An arginine, long and positively charged, stands at the end of a helix on the target, a PAS domain-containing protein from Pseudomonas. That helix and the neighbouring strands form the site considered here for an 80-residue minibinder. All structures and effects come from computation, not from experiment.

Target: MSTALQLLQQIDAAYQRLHGKGIGADVFDGEESGRLDWLHEQAPFALLAHDASADPRFIYVNAAARQAFGYGEEEFIGLPSRLSADADAQADRDAILASVRERGFAQGYAGTRIRKDGSHFRIERGELWQLDEPKGQAALVWAAA

Starting binder: MVEIVEEELIYKIEKFIEGEIFTVEIYKSKTNRGTPFFLAEFEVKGNKYILAEVYTKDTPSKALEKLIKKVEEFIKEELQ

Co-folded model of the target and the binder:
Amino acid sequence: MSTALQLLQQIDAAYQRLHGKGIGADVFDGEESGRLDWLHEQAPFALLAHDASADPRFIYVNAAARQAFGYGEEEFIGLPSRLSADADAQADRDAILASVRERGFAQGYAGTRIRKDGSHFRIERGELWQLDEPKGQAALVWAAA
Amino acid sequence: MVEIVEEELIYKIEKFIEGEIFTVEIYKSKTNRGTPFFLAEFEVKGNKYILAEVYTKDTPSKALEKLIKKVEEFIKEELQ
Repeated sequence: MSTALQLLQQIDAAYQRLHGKGIGADVFDGEESGRLDWLHEQAPFALLAHDASADPRFIYVNAAARQAFGYGEEEFIGLPSRLSADADAQADRDAILASVRERGFAQGYAGTRIRKDGSHFRIERGELWQLDEPKGQAALVWAAA
Repeated sequence: MVEIVEEELIYKIEKFIEGEIFTVEIYKSKTNRGTPFFLAEFEVKGNKYILAEVYTKDTPSKALEKLIKKVEEFIKEELQ
């Protein structure tokens, strides 16, 4: 199992502990053994995680996140996650991330993000949750035009 | 990492939406970077949700109004 799929398995386990079901269970209609591969390669929503360092960096992204944000995997992993939002969105992002750290999760988040090429896009129906192993935070977001 | 360093429950309100009563708890919070915001916490269909509204660009009363409207719209969408 790849490093990305090992991290995804841990991200999914944290989600299951909070919600009693796996990530994407309401959308995925295949065999359970294929759900993590589907999350990584085919899910219609962006799935991301960053670490708990002083300047958190992305440690996991799925295919939809790469397409929505316009980064390839190699340049996306290790990127400071604050760079996904411009200066106008940083205060909103800070508030929701701090809330997730305090409460363990948030749902219904929406906001503005910035792509690699500098263009803006909206994210909607965001779900965010704390990770203990590895320490960090995960996000599931739907990109809107 | 960003975290809440000050927080106070300031309101506990009830909203009547589509024949149902929802309790919304509203906190006044501040991050370790000094960002002030309101945080709403509520339940729909047994699931807990939070929404936030920063008020560095608006008056506190205007930000609170925006947050309450976001909560109402969110609950309506979840009931569908």

Every replacement is in the binder, and each mutant is built on and compared with the running best. At first that is the starting design, which has no reliably modelled position on the target.

Q: Is the predicted effect of p.Glu3Phe, p.Glu7His and p.Lys48Arg on affinity positive, negative or null?

A: Negative. The binder loses two acids and keeps a positive charge at 48, but without a trustworthy pose, contacts cannot explain the result.

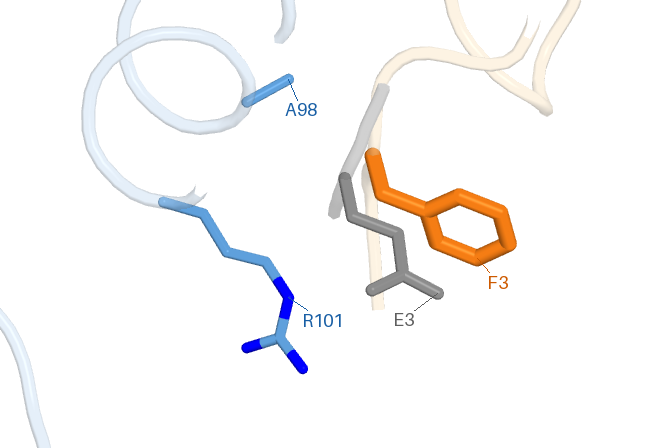
Binder p.Glu3Phe with target Ala98 and Arg101; close-ups show old side chains gray, new ones orange and target residues blue. In every panel, a dashed line is a polar contact in that particular model; the text counts only contacts that most of the models share.

Q: Is modelled complex formation favoured or disfavoured by p.Arg33Pro, p.Phe37Ala and p.Tyr49Ser?

A: Disfavoured. A loop stiffens and two strands lose aromatic rings. Placement stays uncertain, and no single replacement can be blamed.

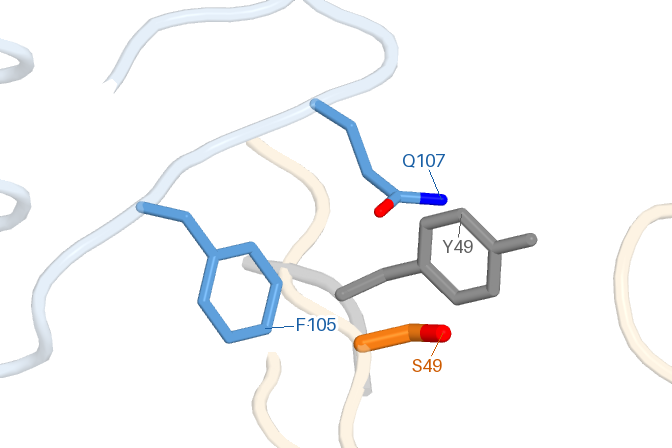
Binder p.Tyr49Ser with target Phe105 and Gln107.

Q: Is the p.Glu3Asp mutant predicted to bind more strongly?

A: No, more weakly. This loop residue keeps its charge but shortens by one carbon, and the binder remains unsettled.

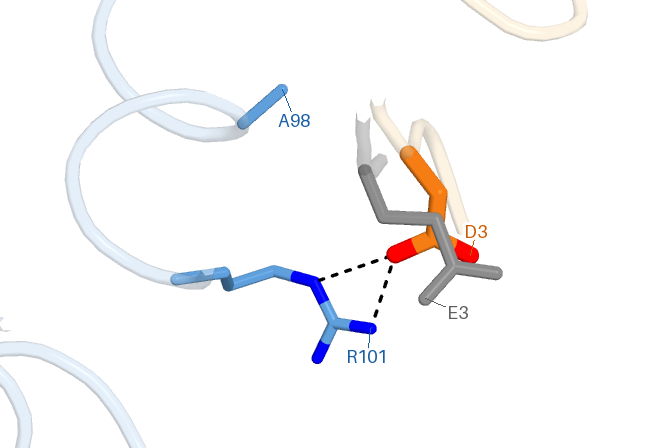
Binder p.Glu3Asp with target Ala98 and Arg101.

Q: Do p.Lys48Thr, p.Ile50Leu and p.Lys57Trp leave predicted binding better or worse?

A: Worse. Two positive charges go and a greasy side chain on the fourth strand changes shape, with no dependable interface emerging.

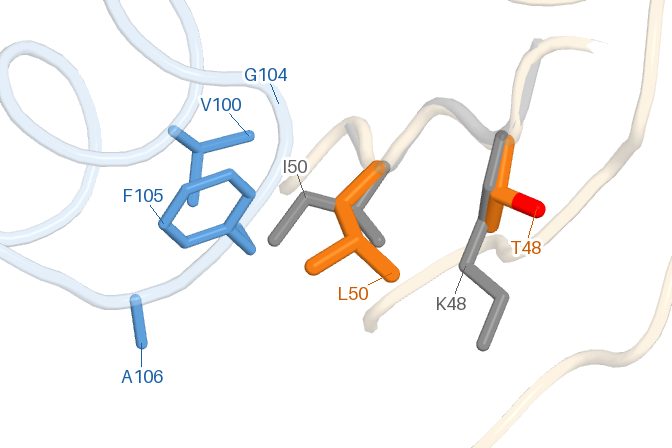
Binder p.Ile50Leu and p.Lys48Thr with target Val100, Phe105 and Ala106, the old binder overlaid on the new pose.

Q: Does p.Phe37Trp impair predicted binding?

A: Yes. A larger ring on the third strand does not anchor the binder.

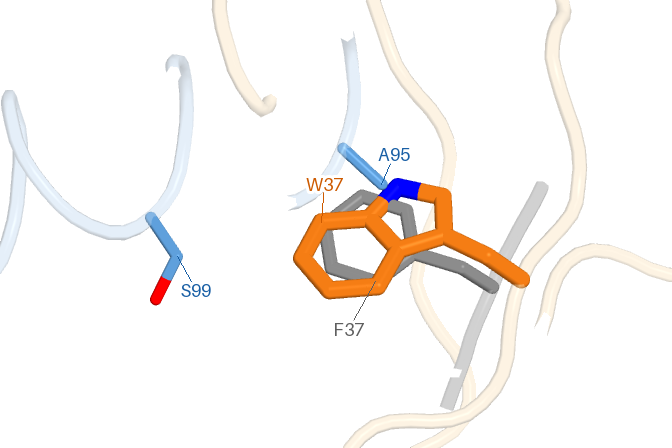
Binder p.Phe37Trp with target Ala95 and Ser99.

Q: Is p.Glu41Asp expected to strengthen binding?

A: No, it probably weakens it. This third-strand acid loses reach, though the model is too uncertain to identify a partner.

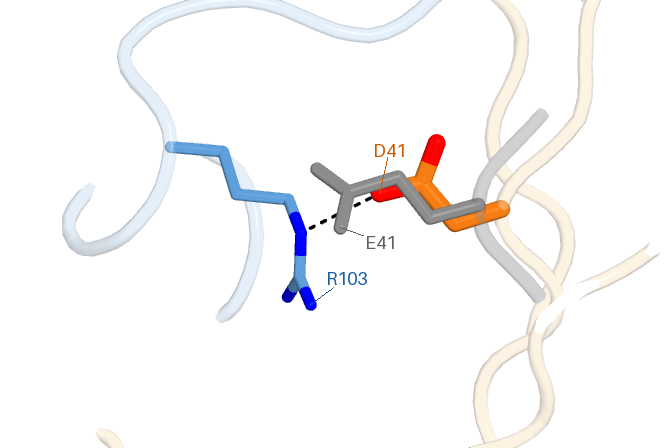
Binder p.Glu41Asp with target Arg103.

Q: Is the computed effect of p.Lys57Arg on affinity positive, negative or null?

A: Negative. The loop keeps its positive charge, and docking stays unresolved.

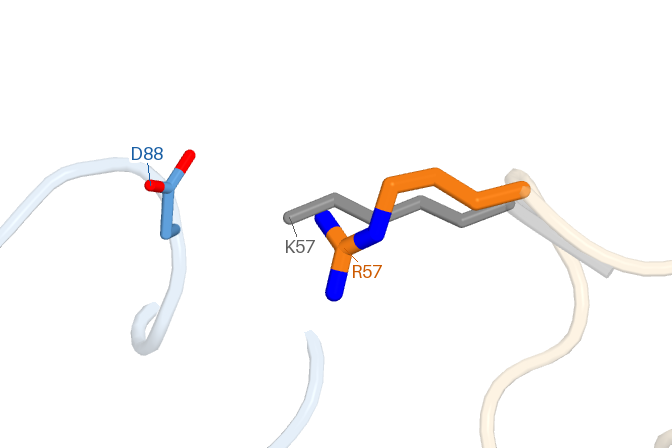
Binder p.Lys57Arg with target Asp88.

Q: Does p.Glu41His favour or disfavour complex formation in the model?

A: It disfavours it. A mostly neutral ring, like the shorter acid, fares worse than glutamate and gives no credible pose.

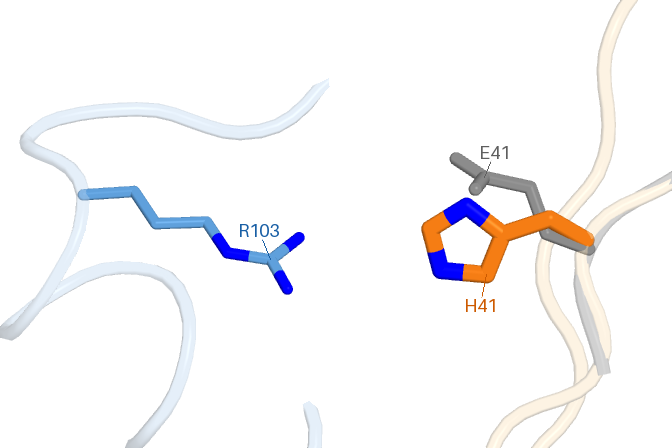
Binder p.Glu41His with target Arg103, the old binder overlaid on the new pose.

Q: Is the p.Lys57Met mutant predicted to bind more strongly?

A: No, it appears weaker. Removing the loop's charge at similar length leaves no reliable contacts to interpret.

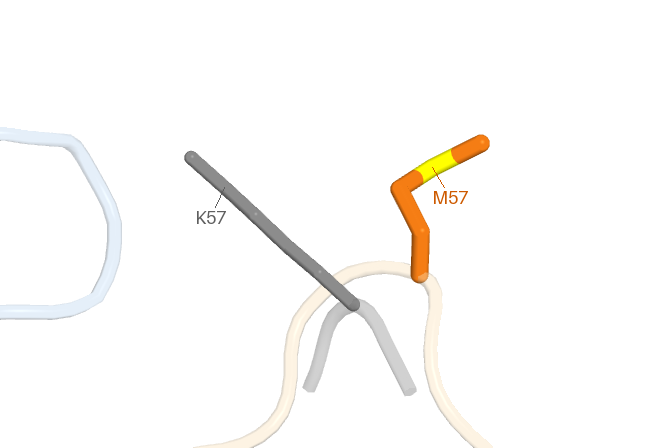
Binder p.Lys57Met, the old binder overlaid on the new pose, with no target residue near enough to draw.

Q: Does p.Val54Lys leave modelled binding better or worse than the running best?

A: Worse. A flexible, charged residue replaces one well suited to a strand, and the binder still finds no definite place.

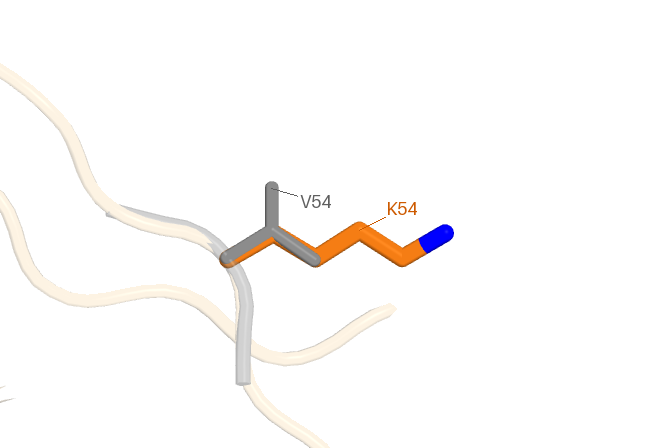
Binder p.Val54Lys, the old binder overlaid on the new pose, with no target residue in range.

Q: Is p.Thr35Gln predicted to impair binding?

A: Yes. A longer polar side chain on the third strand leaves the pose in doubt, so the starting design remains the running best.

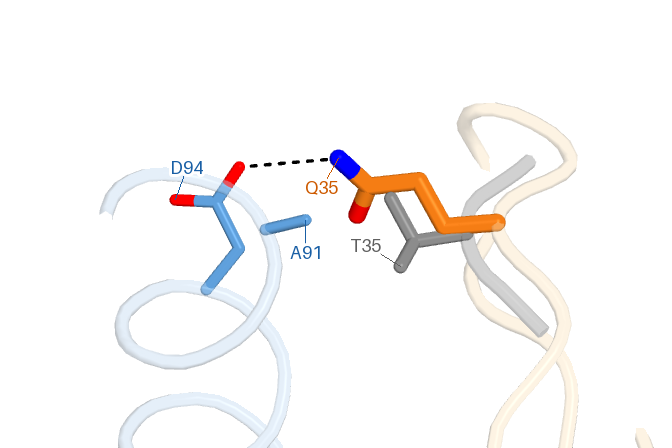
Binder p.Thr35Gln with target Ala91 and Asp94.

Q: Is p.Ala52Ile expected to strengthen binding?

A: Yes, greatly. The binder now adopts a well-defined pose, with its fourth-strand Ile52 resting against Ala95 and Ile96 of the target helix. The branched hydrocarbon plausibly covers a nonpolar patch that alanine's methyl could not fill. This mutant becomes the running best.

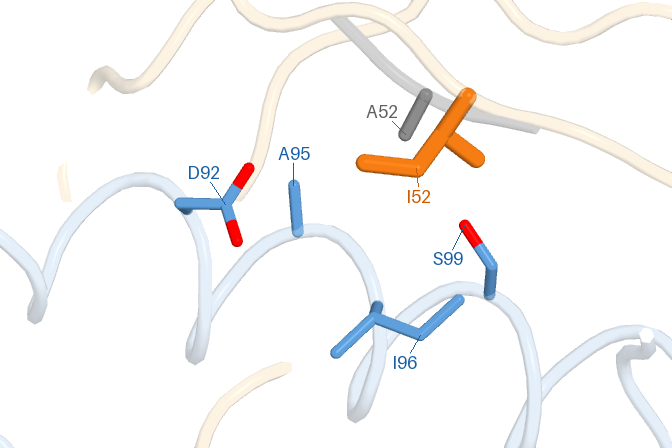
Binder p.Ala52Ile with target Asp92, Ala95, Ile96 and Ser99.

Q: Is the predicted effect of p.Glu3Asp, p.Ile4Val and p.Arg33Leu on affinity positive, negative or null?

A: Negative. Binder Asp3 forms a salt bridge with target Arg101, which glutamate only grazed, and the backbone of binder Val2 hydrogen-bonds to the same arginine. However, Val4 keeps only target Ala98, where isoleucine also reached Glu102, and Leu33 cannot sustain the salt bridge to target Asp94. Binder Thr35 also leaves target Ala91. Together the losses seem to outweigh the gains.

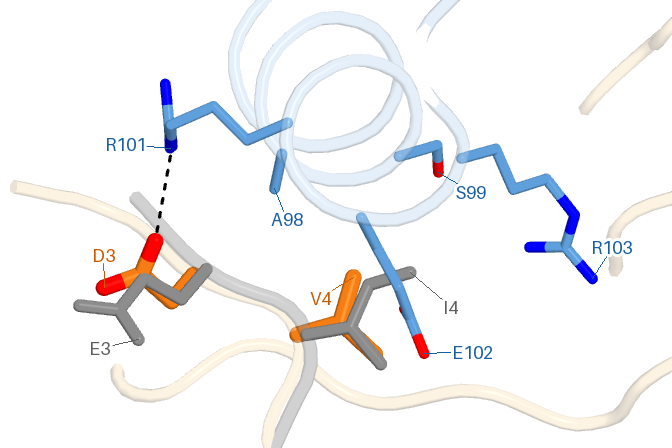
Binder p.Ile4Val and p.Glu3Asp with target Ala98, Arg101 and Glu102.

Q: Is modelled complex formation favoured or disfavoured by p.Leu39His, p.Leu51Ala and p.Phe74Tyr?

A: Strongly disfavoured, and the defined pose is lost. Binder Leu39 lay against target Arg103, Leu51 brushed Gln107 and Gly108, and Phe74, on the binder's helix, met Gly108. Shrinking these nonpolar residues or making them more polar may disturb the interface or the binder's own core; their effects cannot be separated.

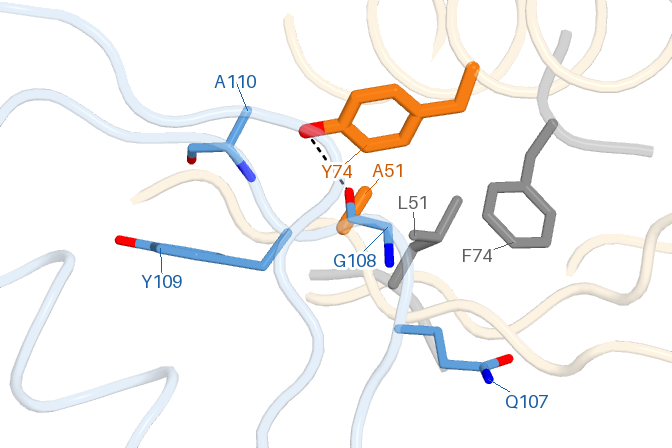
Binder p.Phe74Tyr and p.Leu51Ala with target Gln107, Gly108 and Tyr109.

Q: Is the p.Glu20Gln mutant predicted to bind more strongly?

A: No, it appears comparable. Neither acid nor amide at this second-strand position holds a lasting contact with the target, which may be why the charge matters little. The running best is unchanged.

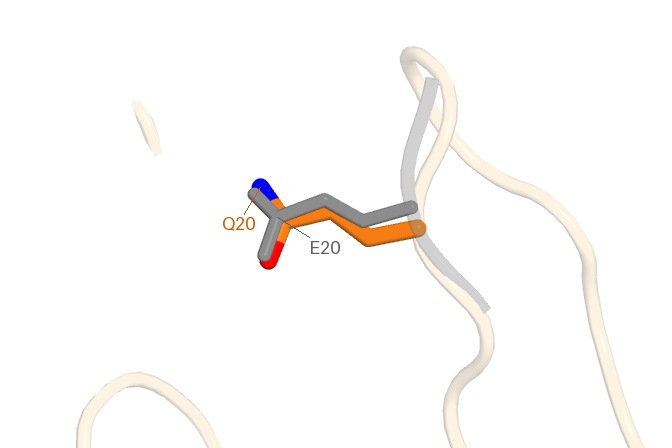
Binder p.Glu20Gln, with no target residue near enough to draw.

Q: Does p.Val2Pro leave predicted binding better or worse?

A: Better. Valine touched only target Asp94, whereas proline also lies against Leu97 and Ala98. Its rigid ring may steady the binder's N-terminal loop along the helix. Binder Thr31 gains a hydrogen bond to Asp94 and packing with Asp94 and Ala98, while binder Arg33 gives up its salt bridge. The replacement is kept.

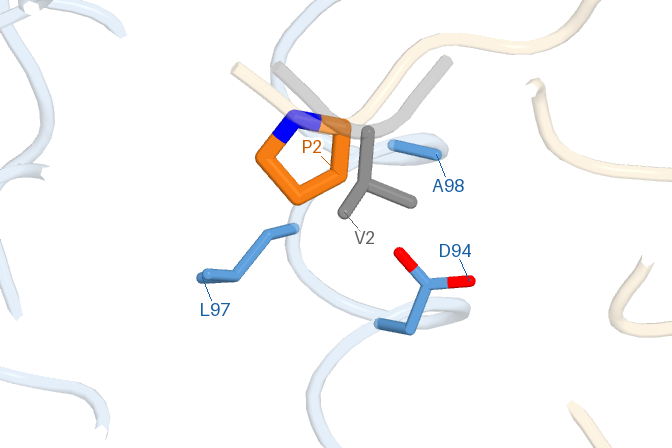
Binder p.Val2Pro with target Asp94, Leu97 and Ala98.

Q: Does p.Glu41Ser impair modelled binding?

A: Yes. Binder Glu41 formed a salt bridge with target Arg103, and serine makes no persistent contact. Both charge and length probably matter, consistent with the earlier aspartate and histidine mutants, although those lacked reliable poses.

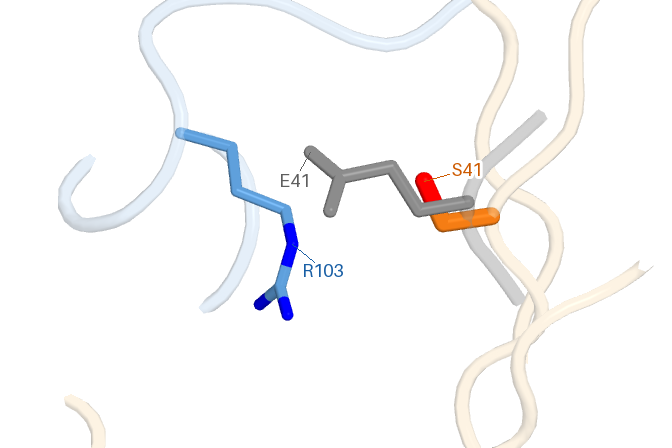
Binder p.Glu41Ser with target Arg103.

Q: Are p.Glu20Gln, p.Ile50Phe and p.Asp58Lys expected to strengthen binding?

A: Yes. Binder Phe50 keeps isoleucine's contacts with target Arg103, Phe105 and Ala106 and adds Ile96, Ser99 and Val100, spanning helix and strand. Binder Met1 gains a backbone hydrogen bond to target Ala54, and binder Glu7 no longer crowds the like-charged target Glu102. Positions 20 and 58 make no stable target contact before or after, so the ring is the likeliest cause, though it is not tested alone. All three carry forward.

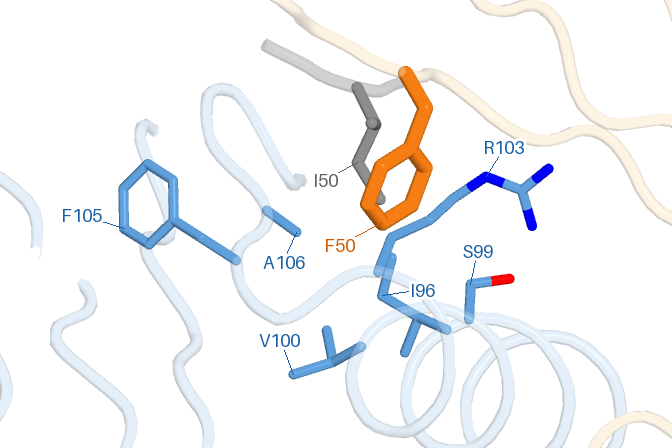
Binder p.Ile50Phe with target Ile96, Ser99, Val100, Arg103, Phe105 and Ala106.

Q: Is the computed effect of p.Pro2Glu, p.Thr35Asn and p.Ile52Phe on affinity positive, negative or null?

A: Negative. Binder Glu2 keeps proline's contacts and pairs with target Arg93, but brings negative charge beside Asp94. Asn35, like threonine, touches target Ala91 and hydrogen-bonds to Asp94. Phe52 adds target Asp92 and Tyr109, and binder Arg33 regains its salt bridge. Yet binder Phe50 loses target Val100 and Phe105, and binder Thr31 loses target Ala98. Repulsion or crowding between the two rings could be responsible; this mutant cannot distinguish them.

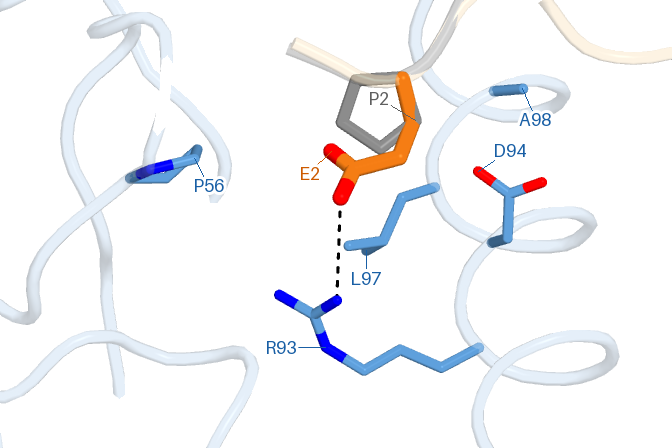
Binder p.Pro2Glu with target Arg93, Asp94, Leu97 and Ala98.

The best design overall carries p.Val2Pro, p.Glu20Gln, p.Ile50Phe, p.Ala52Ile and p.Asp58Lys. It has a confidently modelled interface and is predicted to bind far better than the start.

Final binder: MPEIVEEELIYKIEKFIEGQIFTVEIYKSKTNRGTPFFLAEFEVKGNKYFLIEVYTKKTPSKALEKLIKKVEEFIKEELQ

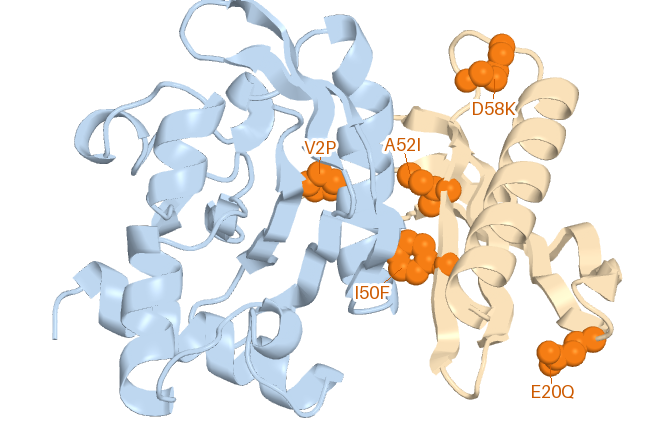
The final complex, with the target pale blue, the binder pale orange and side chains that differ from the start as orange spheres.

The predictions favour nonpolar cover of the target helix from the binder's fourth strand. Isoleucine at 52, over target Ala95 and Ile96, has the clearest support, and phenylalanine at 50 appears to suit the groove between Val100 and Phe105. Binder Phe37 and Leu39 add packing on target Ala95 and Arg103. At the N-terminus, the models prefer a compact proline at 2 against target Leu97 and Ala98, with binder Ile4 alongside and the Met1 backbone bonded to target Ser53 and Ala54.

Around this centre, they favour long acids facing the target's arginines: binder Glu41 and Glu7 pair with Arg103, and Glu3 with Arg101. Binder Thr31 and Thr35 supply hydrogen bonds to target Asp94.

The predictions argue against shortening or neutralising binder Glu41. More tentatively, since these replacements come in groups, they discourage trimming positions 4 and 51, adding polarity at 39 and 74, placing an acid at 2, or putting a second ring at 52. An extra salt bridge does not guarantee better predicted binding when packing is lost elsewhere.